Engineer: The binder covers a largely hydrophobic surface across the helices and strands of integration host factor subunit beta, from Gluconacetobacter diazotrophicus.

The target is: MTKSELIAELAAANPHLLSRDVELIVQTIFSEISAALARGDRVELRGFGAFTVKKRDARTGRNPRTGEMVAVDEKVVPFFKAGKELRERVNNGAPAED

The starting minibinder, our first parent, is: MSKMKKEVYDTAYELVANHFRKRLAGASGEERKEIEAEADRIMKSLRSMRGSIFDFFLKLAKAMQNPEDEEEFLKAFEFGEDQ

Backbone model:
Amino acid sequence: MTKSELIAELAAANPHLLSRDVELIVQTIFSEISAALARGDRVELRGFGAFTVKKRDARTGRNPRTGEMVAVDEKVVPFFKAGKELRERVNNGAPAED
Amino acid sequence: MSKMKKEVYDTAYELVANHFRKRLAGASGEERKEIEAEADRIMKSLRSMRGSIFDFFLKLAKAMQNPEDEEEFLKAFEFGEDQ
Repeated sequence: MTKSELIAELAAANPHLLSRDVELIVQTIFSEISAALARGDRVELRGFGAFTVKKRDARTGRNPRTGEMVAVDEKVVPFFKAGKELRERVNNGAPAED
Repeated sequence: MSKMKKEVYDTAYELVANHFRKRLAGASGEERKEIEAEADRIMKSLRSMRGSIFDFFLKLAKAMQNPEDEEEFLKAFEFGEDQ
């Protein structure tokens, strides 16, 4: 599911609003989370979870021109950690079985 | 009433409100009035979306925990964007 798909679904759920306003709200939320993560902060939604960063470890990859193993630089990527209450609510409502 | 839904909505509200606070801090005169009008309209819209904001964050959270969708949301956050 993409950012554009999320915007479209949210707009469809709120037909009383202009699509451009729904898009602006979503873009603003993403921008503000991105800004916080770029500062090294987290965005906590108590009981729900938190947006944070995680460090993707440096690892080996291959140079496509030479086939030589090379180090891939570590990265900081956005990450969502589900909170305990959210995880318990899903489990208590129904175990994840079919 | 779910405390979780209220917390999610309150956080979304603060994120958007903080964006406008920052824009207003750097604005004066007519630009400030325009930003205030935009903020009033957007914040009213956000209040009318309370239930769907939770659903939005739930879908976003699920997508970010899905390895297949993760790259799309790295782009959406424009975090470390190399464009």

Analyst: All structures and outcomes here are computed predictions, and real binding may differ.

Engineer: Binder M64 and L74 meet the strand around target P78, while F73 covers target M1 to K3, L6 and F30. Is M64F/F73Y/L74Y predicted to strengthen or weaken binding?

Analyst: Neither; predicted binding holds, so the parent stays. F64 and Y74 keep their partners. Y73 loses steady contact, suggesting that ring is dispensable.

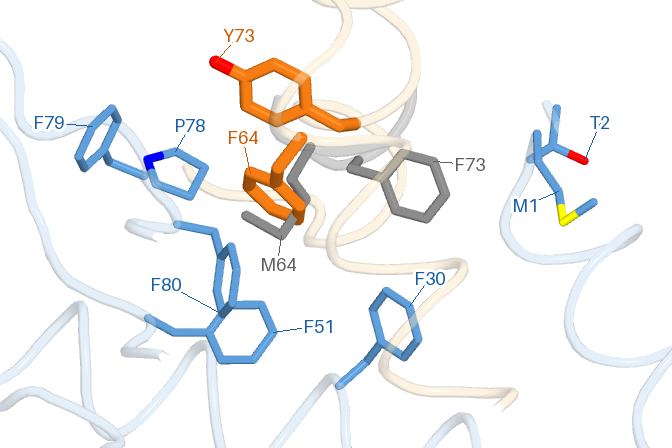
M64F and F73Y near target M1, F30 and P78, with old side chains gray, new ones orange and target residues blue. Here and below, any dashes link polar atoms that lie close in one sampled model; the description keeps to bonds found in a majority of the models.

Engineer: S48 hydrogen-bonds to target H16, K59 pairs with target E9, and M64 touches target F51 and P78 to F80. Does S48A/K59L/M64V improve or spoil binding?

Analyst: It seems to do neither in the predictions. Both polar links go, but L59 rests on target M1 and L6, perhaps compensating. V64 keeps methionine's partners.

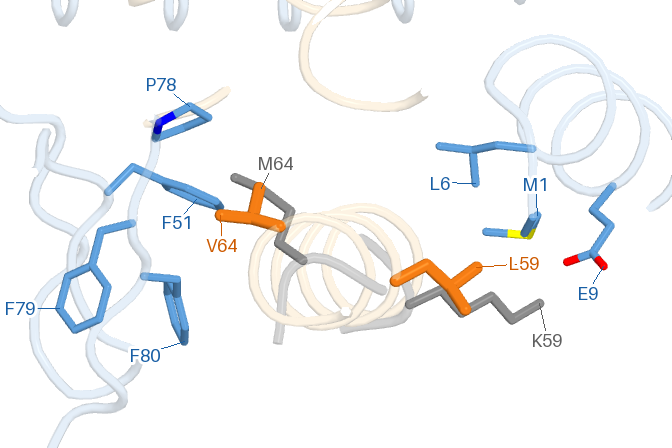
M64V and K59L with target L6, E9, F51 and F80.

Engineer: E7 touches target R46, L58 grazes target F48 and L86, and Q65 meets target F80. Would E7N/L58R/Q65N make the complex more or less stable?

Analyst: About equally stable, as modelled. N7 hydrogen-bonds to the target's R46 backbone while N65 loosens against F80, possibly cancelling out.

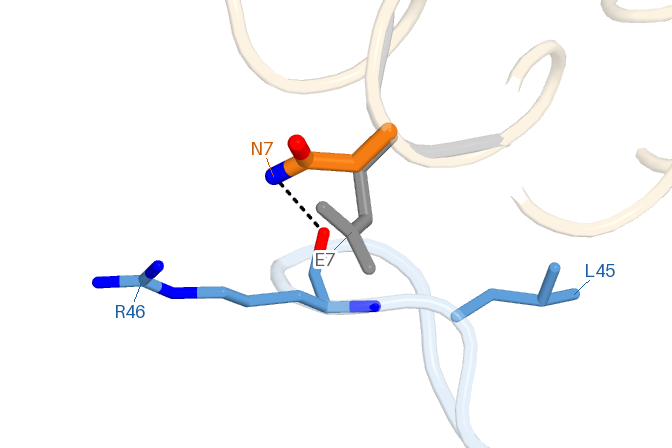
E7N beside target L45 and R46.

Engineer: R41 forms a salt bridge with target D21. Does R41A strengthen or weaken binding?

Analyst: Predicted binding stays about the same. Alanine makes no steady contact, so the bridge probably contributes little, as is common where water competes.

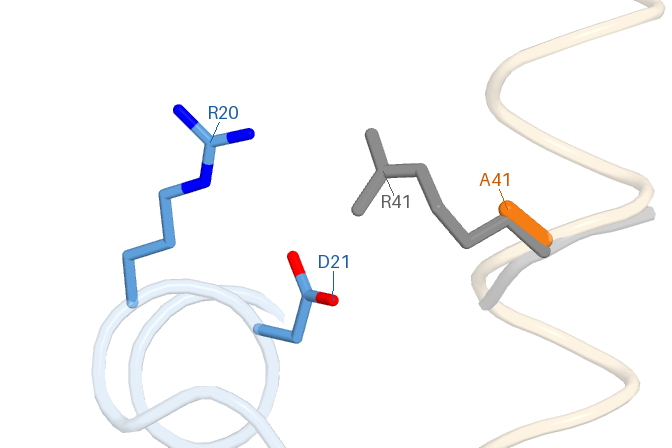
R41A near target R20 and D21.

Engineer: V16 touches target T28, F77 sits among target F30, I33, S34, F51 and P78, and E78 grazes S34. Does V16I/F77V/E78K help or hurt?

Analyst: Neither, by prediction, though the binder shifts position. I16 adds target I29, V77 moves to target A38, and K78 loses touch. New packing elsewhere may offset the missing ring.

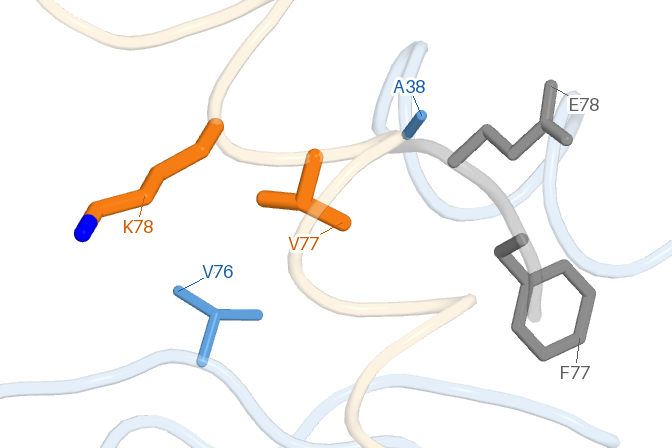
F77V and E78K with target A38 and V76, the old binder overlaid on the new pose.

Engineer: F54 lies against target F48. With F54R, is the complex more or less stable?

Analyst: Less stable, as predicted. Arginine gives up aromatic packing and approaches target R89, where like charges probably repel. Binder M64 also loses much of its packing.

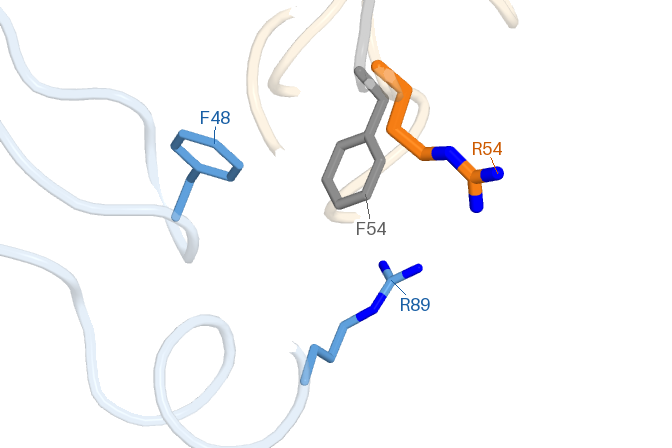
F54R with target F48 and R89.

Engineer: F57 contacts target I29, L45, F48 and F51, M64 lies along target P78 to F80, and D69 hydrogen-bonds to the target's M1 backbone. Does F57Y/M64L/D69M strengthen or weaken binding?

Analyst: It is predicted to weaken it. Y57 loses target I29, L64 loses target F79, and M69 cannot keep the hydrogen bond. A hydroxyl may suit that oily pocket poorly, but no swap is isolated.

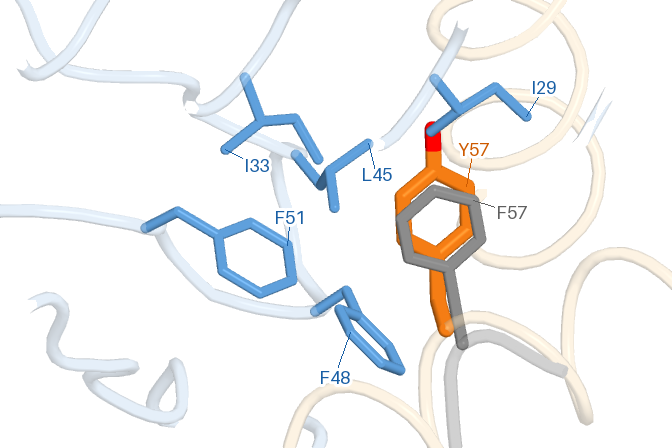
F57Y among target I29, L45, F48 and F51.

Engineer: K22 pairs with target E32, I42 touches target D21, L24 and I25, and F56 meets target L6, L10, V26 and F30. Does K22E/I42L/F56Y improve or spoil binding?

Analyst: The predictions say it spoils it. E22 puts a negative charge beside target E32, L42 loses target L24, and Y56 loses target L10. Repulsion and poorer packing could both contribute.

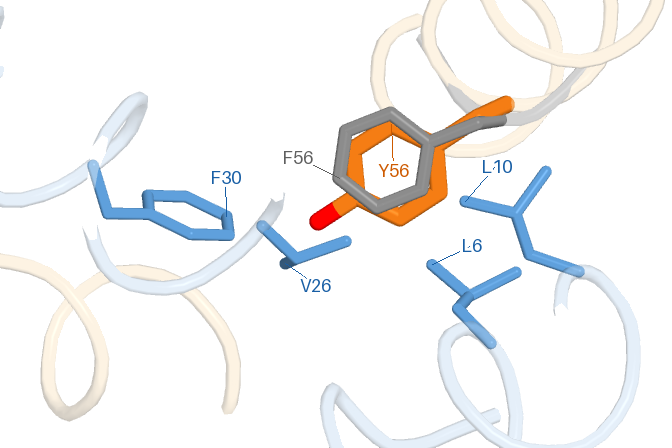
F56Y among target L6, L10, V26 and F30.

Engineer: V16 rests on target T28. Would V16Y leave the complex more or less stable?

Analyst: Less stable in the model. Tyrosine adds target I29 and a hydrogen bond to the target's I25 backbone, but binder N18 loses its bond to target E32. Since the isoleucine mutant held up, the ring may be too bulky.

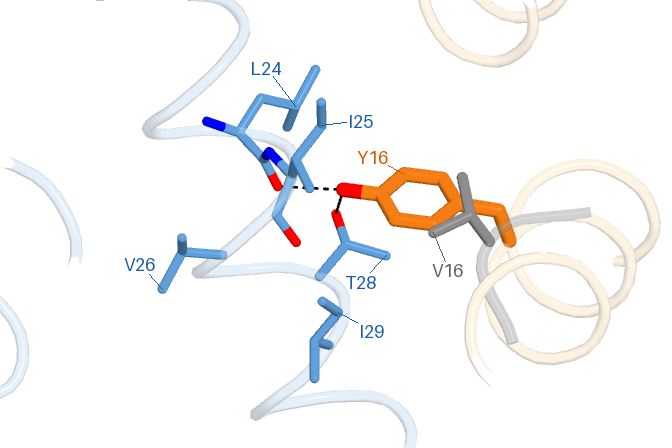
V16Y beside target I25, T28 and I29.

Engineer: S2 has no steady partner, N18 hydrogen-bonds to target E32, and F73 covers the target's N-terminus and F30. Does S2G/N18D/F73L strengthen or weaken binding?

Analyst: Neither is expected. D18 only brushes target E32, and L73 keeps just target T2, so the lost contacts appear nonessential.

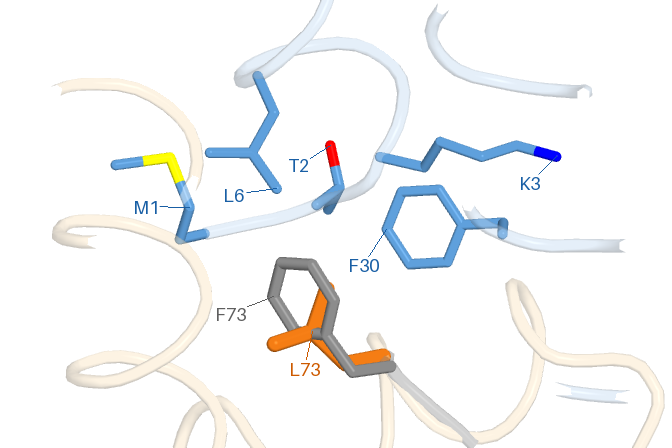
F73L near target M1, T2, K3, L6 and F30.

Engineer: Starting from that same ring on the target's N-terminus, does F73M alone improve or spoil binding?

Analyst: It is predicted to improve it, and this mutant becomes the parent. M73 only grazes target M1, but binder A63 now reaches M1 and binder A76 makes a backbone hydrogen bond to target K3. Flexible methionine may let its neighbours settle. Shedding the ring's contacts cannot be the whole explanation, since the tyrosine and leucine mutants shed them without gain.

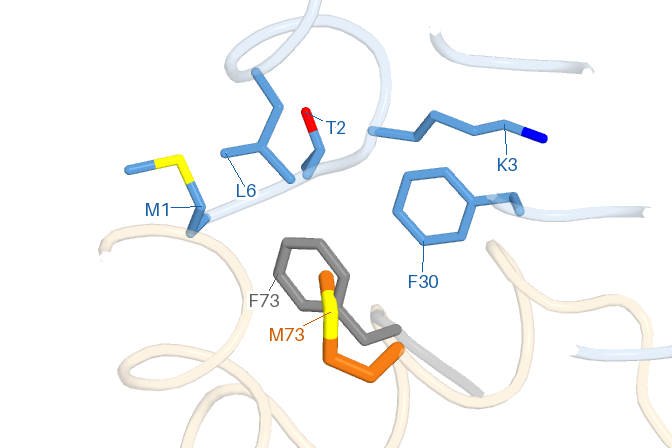
F73M near target M1, T2, K3, L6 and F30.

Engineer: Q65 touches target F80. Is the complex more or less stable with Q65H?

Analyst: Computed stability is about equal to the new parent's. Histidine hydrogen-bonds to the target's F80 backbone, but binder E70 loses its salt bridge to target R56 and binder A76 its bond to target K3, perhaps an even trade.

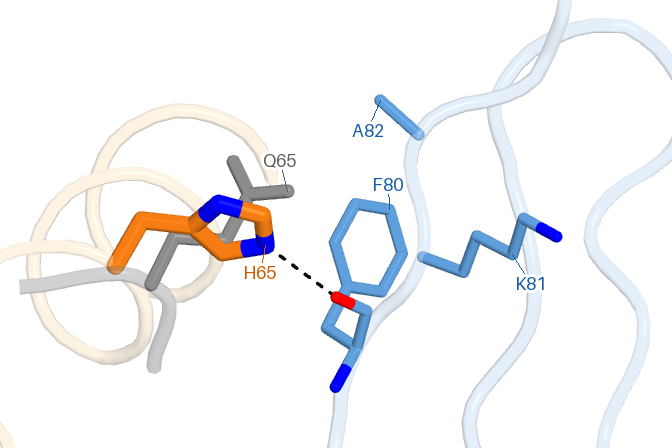
Q65H beside target F80, K81 and A82.

Engineer: E38 touches target L24, F56 meets target L6, L10, V26 and I29, and F57 sits between target I29, L45, F48 and F51. Does E38D/F56M/F57L strengthen or weaken binding?

Analyst: Predicted binding weakens. D38 loses contact, M56 keeps only target L6 and L10, and L57 hardly reaches its pocket. Removing both rings probably underfills the hydrophobic centre.

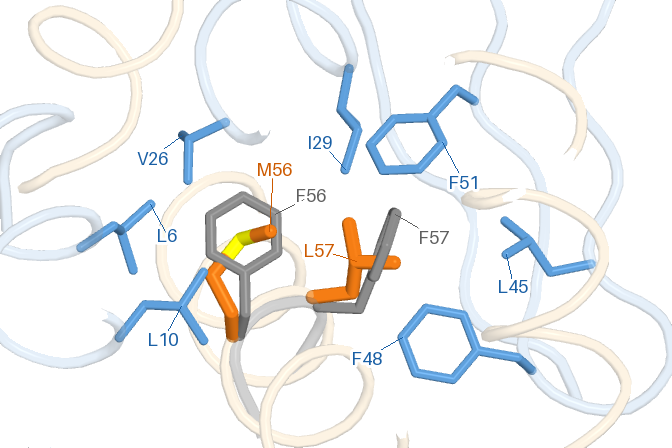
F56M and F57L with target L10, V26, I29, F48 and F51.

Engineer: A61 nestles against target F48 and F80. Does A61S help or hurt?

Analyst: Apparently neither, in the model. Serine keeps both partners, probably because it is nearly as small.

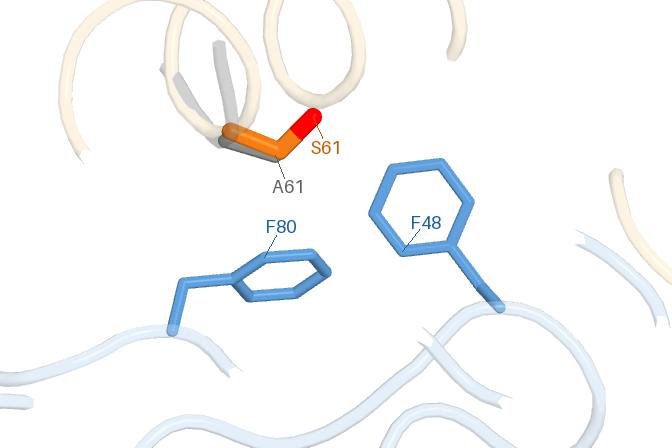
A61S with target F48 and F80.

Engineer: L15 touches target E32 and I33, F56 lies by target L10 and V26, and E72 meets target T2. Would L15A/F56M/E72Q give a more or less stable complex?

Analyst: A less stable one is predicted. A15 trades target I33 for I29, M56 keeps the ring's partners, and Q72 bonds to the target's M1 backbone. Reduced hydrophobic bulk may outweigh that bond, though the swaps cannot be separated.

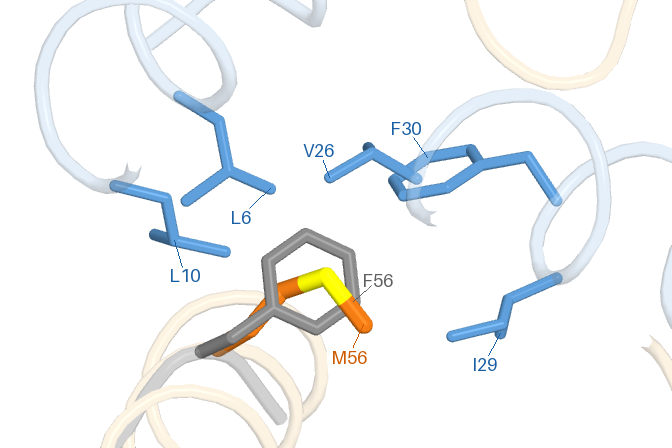
F56M among target L6, L10, V26 and I29.

Engineer: F20 has no steady target contact, I53 skims target L10 and I29, and E70 pairs with target R56. Does F20A/I53G/E70Q strengthen or weaken binding?

Analyst: It is predicted to weaken it greatly. A20 and G53 make no steady contact, and Q70 merely grazes target F79. The bridge also vanished with Q65H and A61S at no apparent cost, so contacts explain little. Removing large hydrophobic side chains and putting glycine in a helix may undermine the binder's own fold.

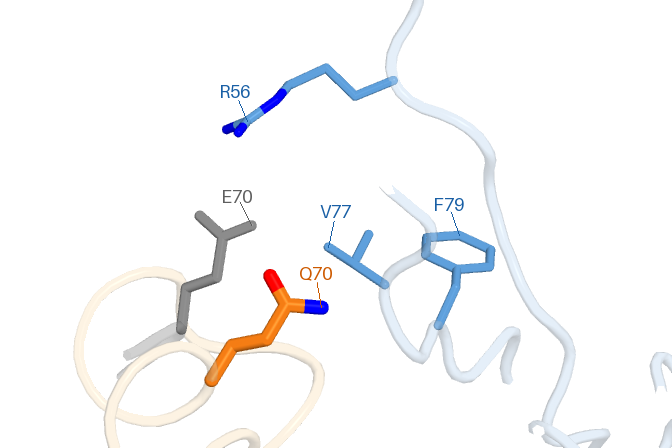
E70Q near target R56, V77 and F79.

Engineer: E7 touches target R46, S48 hydrogen-bonds to target H16, and E72 meets target T2. Does E7N/S48A/E72D improve or spoil binding?

Analyst: The prediction is an improvement, making this the parent. N7 and D72 hydrogen-bond to the target backbone at R46 and M1 respectively, while A48 brushes target N14 and L17. Those bonds may help, but E7N and S48A each appeared in neutral mutants and E72D is never tested alone.

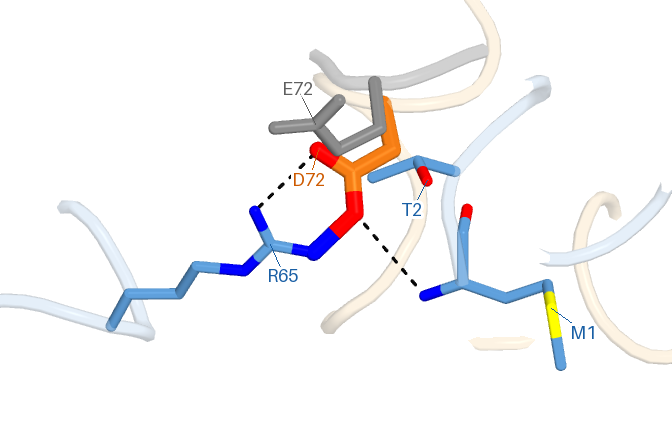
E72D near target M1, T2 and R65.

Engineer: D82 lightly touches target K75. With D82N, is the complex more or less stable?

Analyst: About equally stable, as computed, so the parent stays. N82 makes no steady contact, and the original probably contributed little.

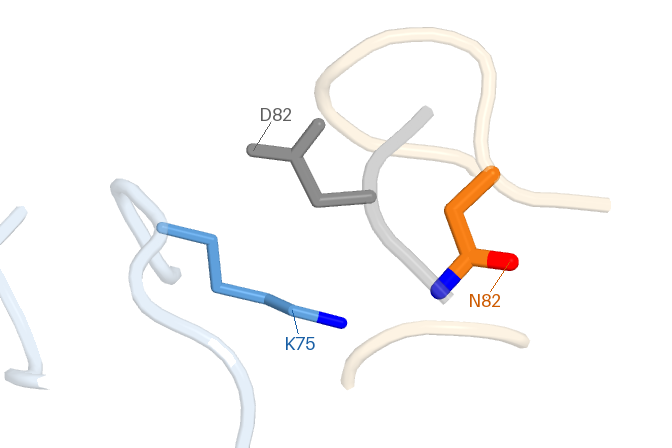
D82N near target K75, the old binder overlaid on the new pose.

Engineer: Which design is best overall, and what does this target want?

Analyst: The parent carrying E7N/S48A/E72D/F73M, predicted to bind far better than the start: MSKMKKNVYDTAYELVANHFRKRLAGASGEERKEIEAEADRIMKSLRAMRGSIFDFFLKLAKAMQNPEDEEDMLKAFEFGEDQ

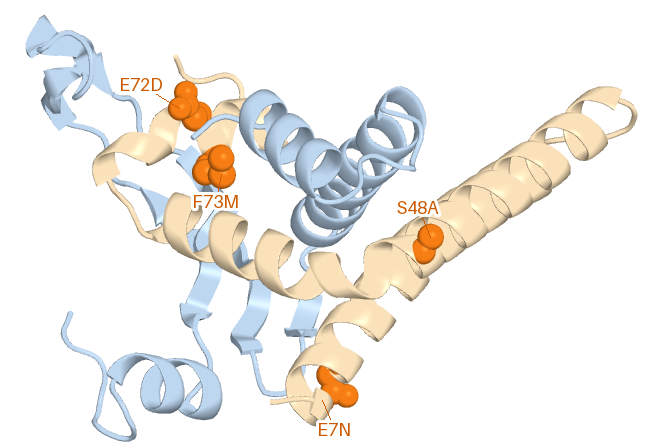
The final complex, with the target pale blue, the binder pale orange and changed side chains as orange spheres.

Analyst: The predictions favor a hydrophobic centre, with binder F54 on target F48, F56 against target L10, V26 and I29, and F57 among target I29, L45, F48 and F51. Mutants shrinking F56 and F57 or adding hydroxyls there fare worse, though always alongside other swaps. Binder L15, L60, F77 and F79 extend the packing, and position 64 appears to accept several hydrophobic shapes.

At the edges, they favor methionine at binder 73, modest bulk at 16, and short polar side chains at 7 and 72 that reach the target backbone. They argue against positive charge near target R89, probably against negative charge beside target E32, and against stripping binder residues such as F20 and I53 that may support its fold.